Designing a minibinder against a bacterial glycine cleavage system H protein

This site on the bacterial glycine cleavage system H protein poses a mixed chemical problem. Small hydrophobic side chains and a tryptophan lie among many carboxylates and an arginine, so a binder has to cover a greasy surface without leaving charged groups cut off from water. Every structure and outcome described here was computed, and no binding was tested experimentally.

Target sequence: MSTYPDDLLYSRDHTWARVDDTVVTIGITDFAQENLGDIISVDLYTVDSAVKQGEPFGLIESSKATVELIAPVSGDIIAVNEDLFDDVGVLECDVYDAGWMIAVAIDRVDELDDLLDPDDYEEYVDQVQGRR

Starting binder: SPDDVSRDDLYALAAEIRRLLDEVKRRHARRRRRRRHGSDRRDDRIMGQYIPIAEAALKVFQRRIDDGDDLESLERLGEILIRFLEAILERL

Computed backbone of the complex, before any changes:
Amino acid sequence: MSTYPDDLLYSRDHTWARVDDTVVTIGITDFAQENLGDIISVDLYTVDSAVKQGEPFGLIESSKATVELIAPVSGDIIAVNEDLFDDVGVLECDVYDAGWMIAVAIDRVDELDDLLDPDDYEEYVDQVQGRR
Amino acid sequence: SPDDVSRDDLYALAAEIRRLLDEVKRRHARRRRRRRHGSDRRDDRIMGQYIPIAEAALKVFQRRIDDGDDLESLERLGEILIRFLEAILERL
Repeated sequence: MSTYPDDLLYSRDHTWARVDDTVVTIGITDFAQENLGDIISVDLYTVDSAVKQGEPFGLIESSKATVELIAPVSGDIIAVNEDLFDDVGVLECDVYDAGWMIAVAIDRVDELDDLLDPDDYEEYVDQVQGRR
Repeated sequence: SPDDVSRDDLYALAAEIRRLLDEVKRRHARRRRRRRHGSDRRDDRIMGQYIPIAEAALKVFQRRIDDGDDLESLERLGEILIRFLEAILERL
């Protein structure tokens, strides 16, 4: 069993995606959260925005850096977790539940084939860390 | 044209989304009070995530209808939200 939730797909940019038909919920992985250090703020695109796979959907400011949040799929943002604007501490405790960031109505279903399952993502993380 | 979506059609769709979301909330609350198994508890927790997402999405849907956004785009969004909520109800 992978150390990453088994009901999710993952990108090489360290986002997770929960797919429910054409609605995809997106957040960052705990690996990304750990690498960011102390998170200061999260700024997300608005619900009127479209996103494209491989392009930003927001910005995270941390003690270490300012990092673009990269969309794992293309589509229209239909929901944004505004709780994160008032309390980024949720991301330090629960990136996969309360730490969801956006929900997207996808228009290019084939893009899901580019995402990694939990085992492939775990292998990718090991590779990035120089363990392989 | 008589086949074009109207704002009244979209408000009716928003009302149906609200009705489905309220039913999801009722079943989820009832199920939480009766939980007895680890897998049932995980499913309940996952369903609890979907409620805030659906609330946020419905709020935006209603606001965009009020703002006079593109009616055909909103019809598609409304249908997506209904399918999402119906899938959740099937699991509850």

The binder met the target with its second and third helices. Each design was made from the best one so far, the template, and compared with it. Mutations always refer to the binder.

The first design carried Y50Q in helix 2, where the tyrosine lay against target Arg18 and Asp20 and hydrogen bonded to the latter. The modelled interaction got stronger, and this became the template. Gln50 kept the hydrogen bond, while binder Ile46 took up contact with target Arg18. The position probably needed a polar partner for the aspartate more than a ring.

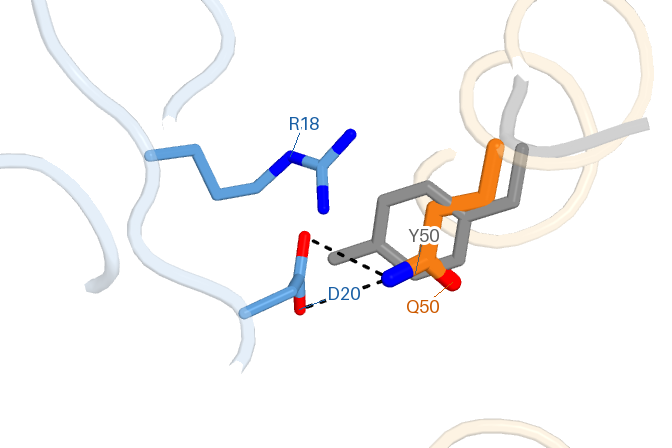
Y50Q beside target Arg18 and Asp20, with the old side chain gray, the new one orange and target residues blue. In every panel, a dashed line is a polar contact in that particular model; the text counts only contacts that most of the models share.

A57P replaced a helix 2 alanine that grazed target Ile78 and Ala79. It was predicted to be tolerated, without gain, and the template stayed. Proline still brushed Ile78. New packing by binder Ile53 may have offset contacts lost at target Val47 and Asp48.

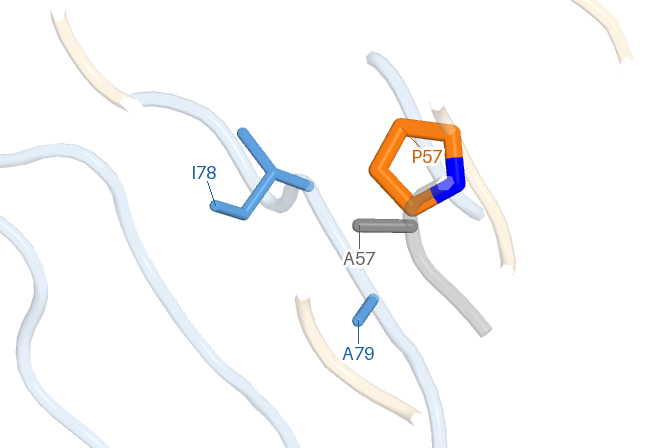
A57P near target Ile78 and Ala79.

In helix 3, R91A shortened an arginine that only just reached target Asp20. The prediction hardly moved, and the mutation was set aside. Alanine made no lasting contact, suggesting that the arginine had contributed little.

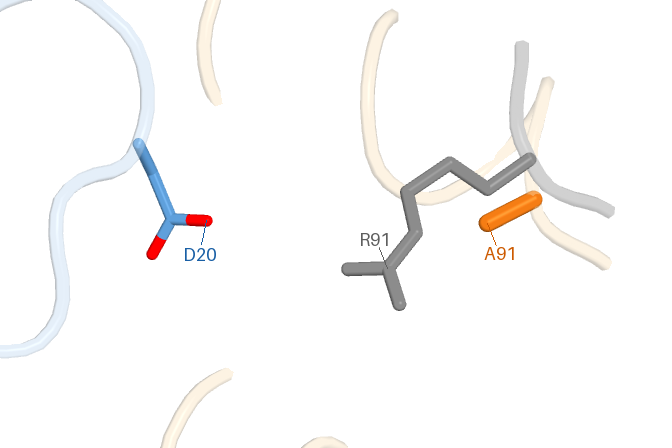
R91A near target Asp20.

Q49A, I80E and R83Q came together. Binder Gln49 had hydrogen bonded to target Arg18 and the backbone of Tyr96 and Asp97 while resting on Trp100. In helix 3, Ile80 had touched target Ala105, and Arg83 had paired with target Asp21. The combination was predicted to be severely damaging and was dropped. No reliable binding pose emerged. Lost hydrogen bonds or a carboxylate on a nonpolar surface could explain this, but the effects could not be separated.

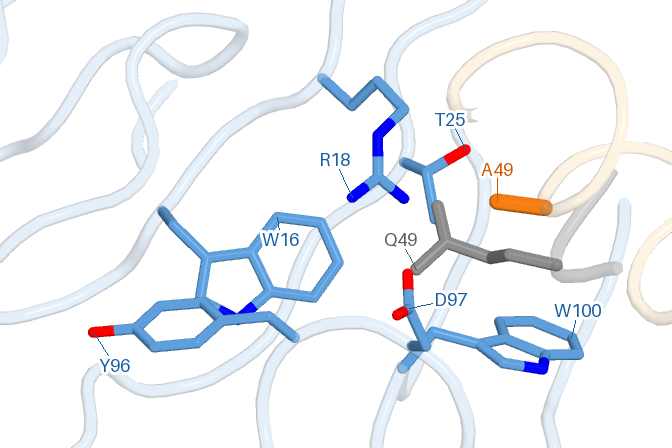
Q49A among target residues including Arg18, Tyr96, Asp97 and Trp100.

A87Q lengthened a helix 3 residue that had no consistent contact with the target. It was predicted to be advantageous and joined the template. The glutamine just reached target Asp21, and binder Gln49 settled against target Asp97, modest changes that only partly explain the gain.

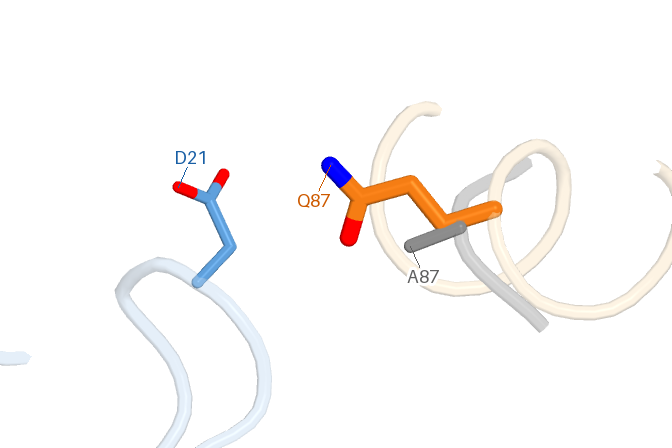
A87Q beside target Asp21.

Q49L changed only the glutamine that bonded to target Arg18 and the Tyr96 and Asp97 backbone. The modelled interaction became much weaker, with no dependable pose, so glutamine stayed. Leucine has similar bulk but no side-chain donor or acceptor, which points to the amide as an anchor.

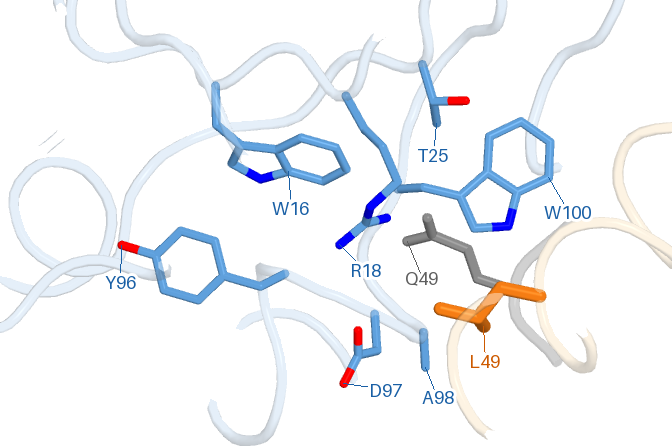
Q49L with target residues including Trp16, Arg18, Tyr96, Asp97 and Trp100.

R36F altered a helix 1 residue outside the interface. The predicted effect was neutral, and the template was retained. Phenylalanine did not engage the target either, presumably leaving the interface undisturbed.

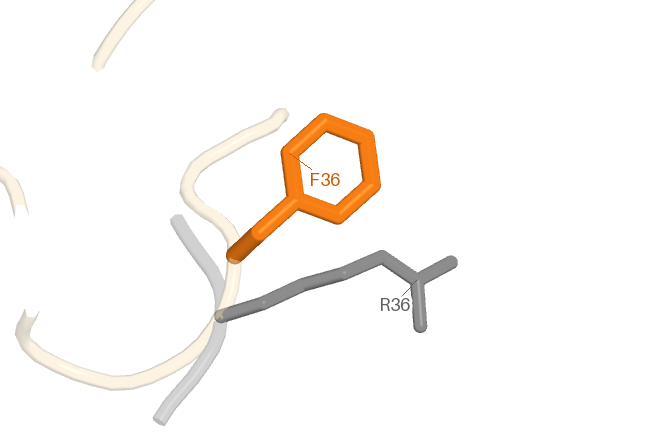
R36F, with no target residue close enough to be drawn.

Another design combined I46M, Q50I, R63I and L77M. In that order, the old residues had leaned on target Arg18, hydrogen bonded to Asp20, skimmed Val47 and rested on Ile78. The modelled interaction got far weaker, and none was kept. Both methionines made only glancing contacts, Ile63 lost touch, and Ile50 pressed on target Asp20 without bonding. Covering that carboxylate with hydrocarbon was one plausible cost, and looser packing another.

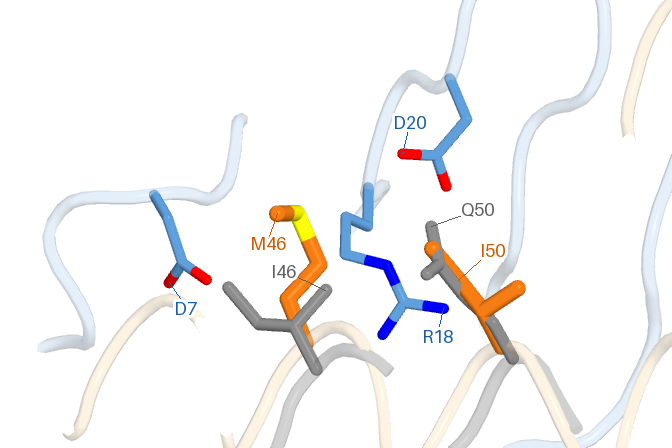
I46M and Q50I near target Asp7, Arg18 and Asp20.

R83M replaced the arginine that formed a salt bridge with target Asp21 and a hydrogen bond with Thr22. This was predicted to be damaging and was discarded. Methionine merely brushed Asp21, although binder Arg45 gained a bridge to target Asp7. A nonpolar side chain may have suited this polar loop poorly.

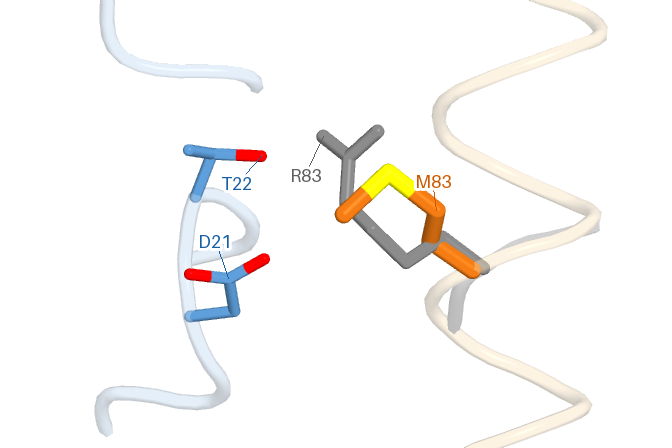
R83M beside target Asp21 and Thr22.

D69L changed a binder loop aspartate that sat near the like charge of target Asp48. The modelled interaction weakened, so aspartate remained. Leucine found no stable contact, and binder Gln49 lost its bonds to the target backbone. That distant loss may have outweighed any relief from repulsion.

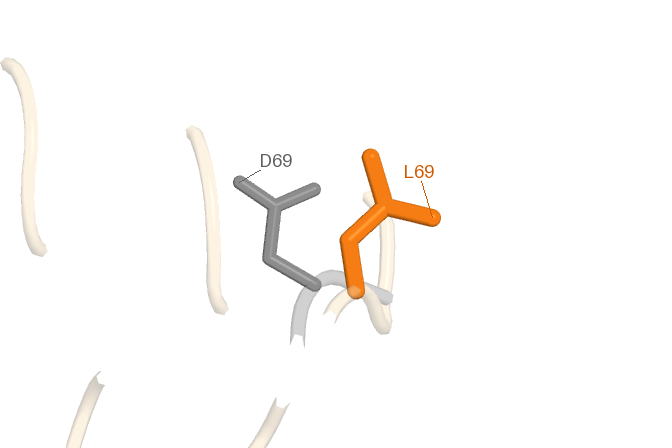
D69L, with the old binder laid onto the new pose and no target residue close enough to be drawn.

I53V, L77V and F84Y were applied jointly. Binder Ile53 had covered target Thr25 and Trp100, Leu77 had met target Ile78, and Phe84 had lain over target Asp20 and Val23. The set was predicted to be advantageous and became the template. Val53 kept only the tryptophan contact, the other two kept their partners, and binder Arg45 and Ile46 reached target Asp7. Smaller side chains may have let the helices settle better, though no single mutation could be credited.

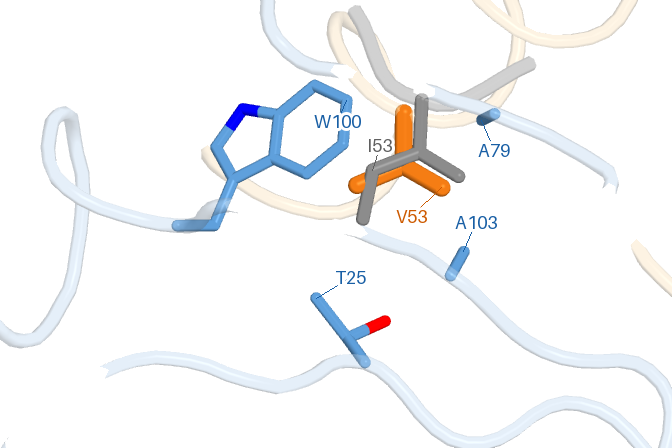
I53V among target Thr25, Ala79, Trp100 and Ala103.

Next came R45A, V53A, A57I and Q87M. Binder Arg45 had bridged to target Asp7 and Asp97, and Val53 had sat on target Trp100. Binder Ala57 had lightly touched target Ile78 and Ala79, as Gln87 had target Asp21. The design was predicted to be highly damaging and was abandoned. It could not be placed with confidence, so lost charge pairing, lost packing and crowding at position 57 are only possible causes.

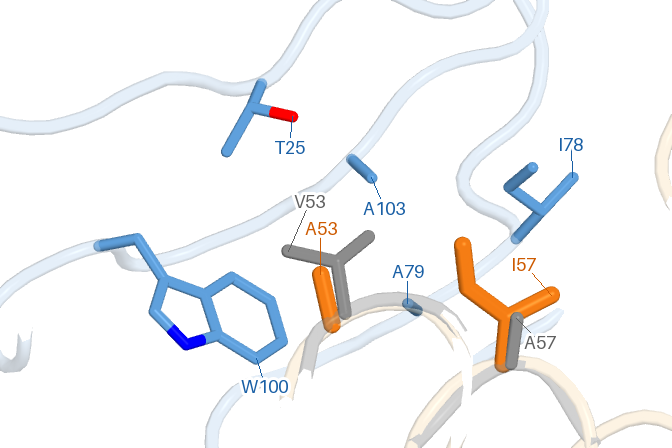
V53A and A57I, laid onto the earlier design's pose, near target residues including Ile78, Ala79 and Trp100.

R45K, Q50W and R63H all changed partners of target carboxylates: Asp7 and Asp97 for the first, Asp20 for the second and, by now, Glu82 for the third. The modelled interaction weakened sharply, and the template stood. The binder shifted, with Lys45 disengaged, Trp50 on target Val23 and His63 scarcely reaching target Glu82. Binder Gln49 also lost its hold on target Tyr96 and Trp100. The bulky indole and the lost salt bridges may both have contributed.

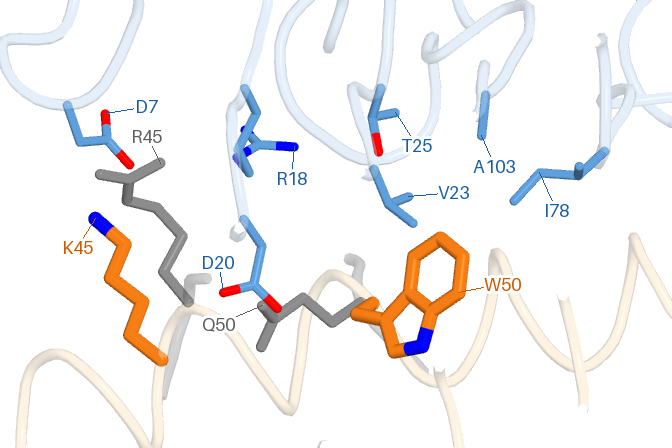
Q50W and R45K with target residues including Asp7, Arg18, Asp20 and Val23.

M47L, P52D, V60A and Q62R all fell in helix 2. Binder Pro52 had grazed target Trp100 and Val60 had rested on target Val47, while Met47 and Gln62 had no regular partner. The modelled interaction got stronger, and all four were carried forward. Their own contacts were essentially unchanged and do not explain the result. Elsewhere, binder Gln50, Val53 and Gln87 gained packing on target Asp20, Thr25 and Asp21, respectively, while binder Arg45 lost its bridge to target Asp97, hinting at a subtle reseating.

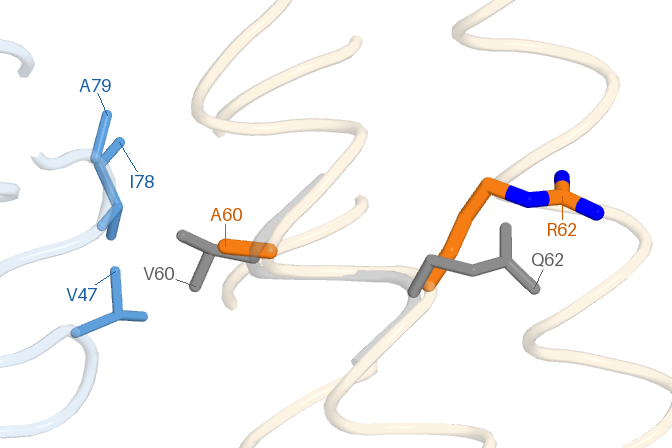
V60A and Q62R with target Val47, Ile78 and Ala79.

I46R, A60V and R64A changed residues that lay against target Asp7, Val47 and Asp48, respectively, with Arg64 also forming a salt bridge. Together they were predicted to be damaging and were not adopted. Arg46 paired with target Asp20 but approached the positive target Arg18, Val60 kept its contact, and Ala64 made none. Repulsion and the missing bridge were both plausible costs.

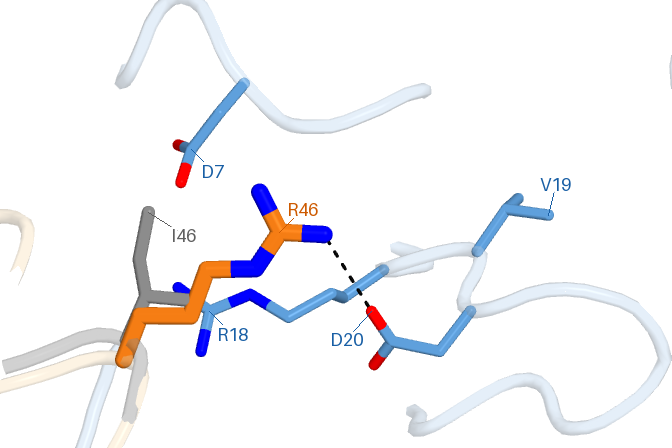
I46R near target Asp7, Arg18, Val19 and Asp20.

R83D reversed the charge of the arginine paired with target Asp21. It was predicted to be tolerated, with no gain, so the template stayed. Aspartate made no persistent target contact. The bridge therefore seemed dispensable in this template, and methionine's earlier cost may have reflected its hydrophobicity or the different background.

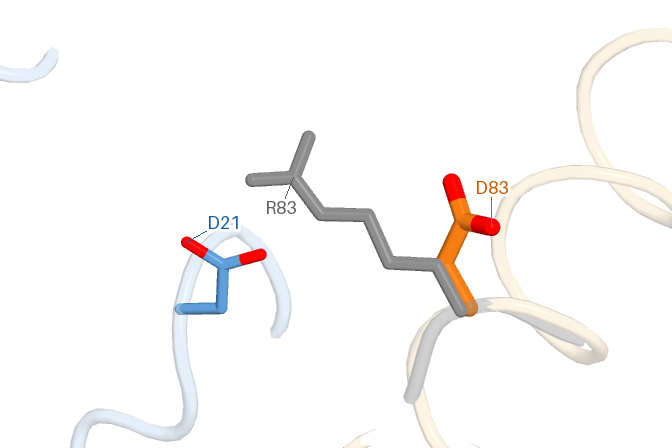
R83D near target Asp21.

The best design overall carried M47L, Y50Q, P52D, I53V, V60A, Q62R, L77V, F84Y and A87Q. Its modelled interaction was far stronger than the starting binder's, and its interface was predicted with confidence.

Final binder: SPDDVSRDDLYALAAEIRRLLDEVKRRHARRRRRRRHGSDRRDDRILGQQIDVAEAALKAFRRRIDDGDDLESLERVGEILIRYLEQILERL

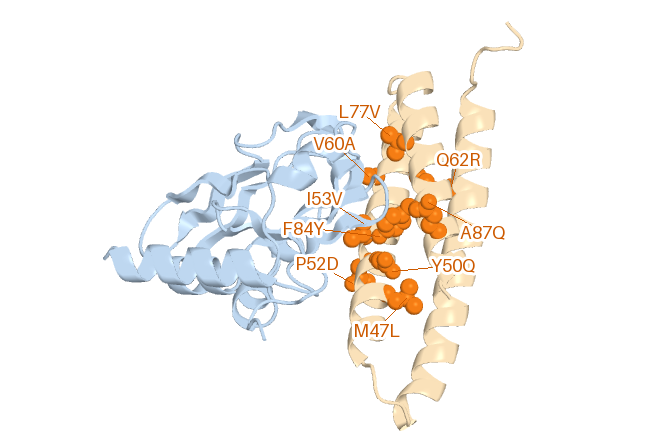
The final complex, with the target pale blue, the binder pale orange and side chains that differ from the start as orange spheres.

For this target, the predictions favored glutamine at binder position 49, bonding to target Arg18 and the Tyr96 and Asp97 backbone, and another at 50 for target Asp20. They favored compact hydrophobic residues at 53, 60 and 77, facing target Trp100, Val47 and Ile78, with an aromatic ring at 84 over target Val23, although that evidence came from grouped mutations. Around the rim, the preferred design placed basic residues at 42, 45, 59, 63 and 64 near target carboxylates, and polar residues at 83 and 87 beside target Asp21. The predictions argued against hydrophobic replacements at 49, 69 and 83 and, less certainly, against a hydrophobic residue at 50, a charge at 46 or 80, or removing the arginines at 45, 63 and 64.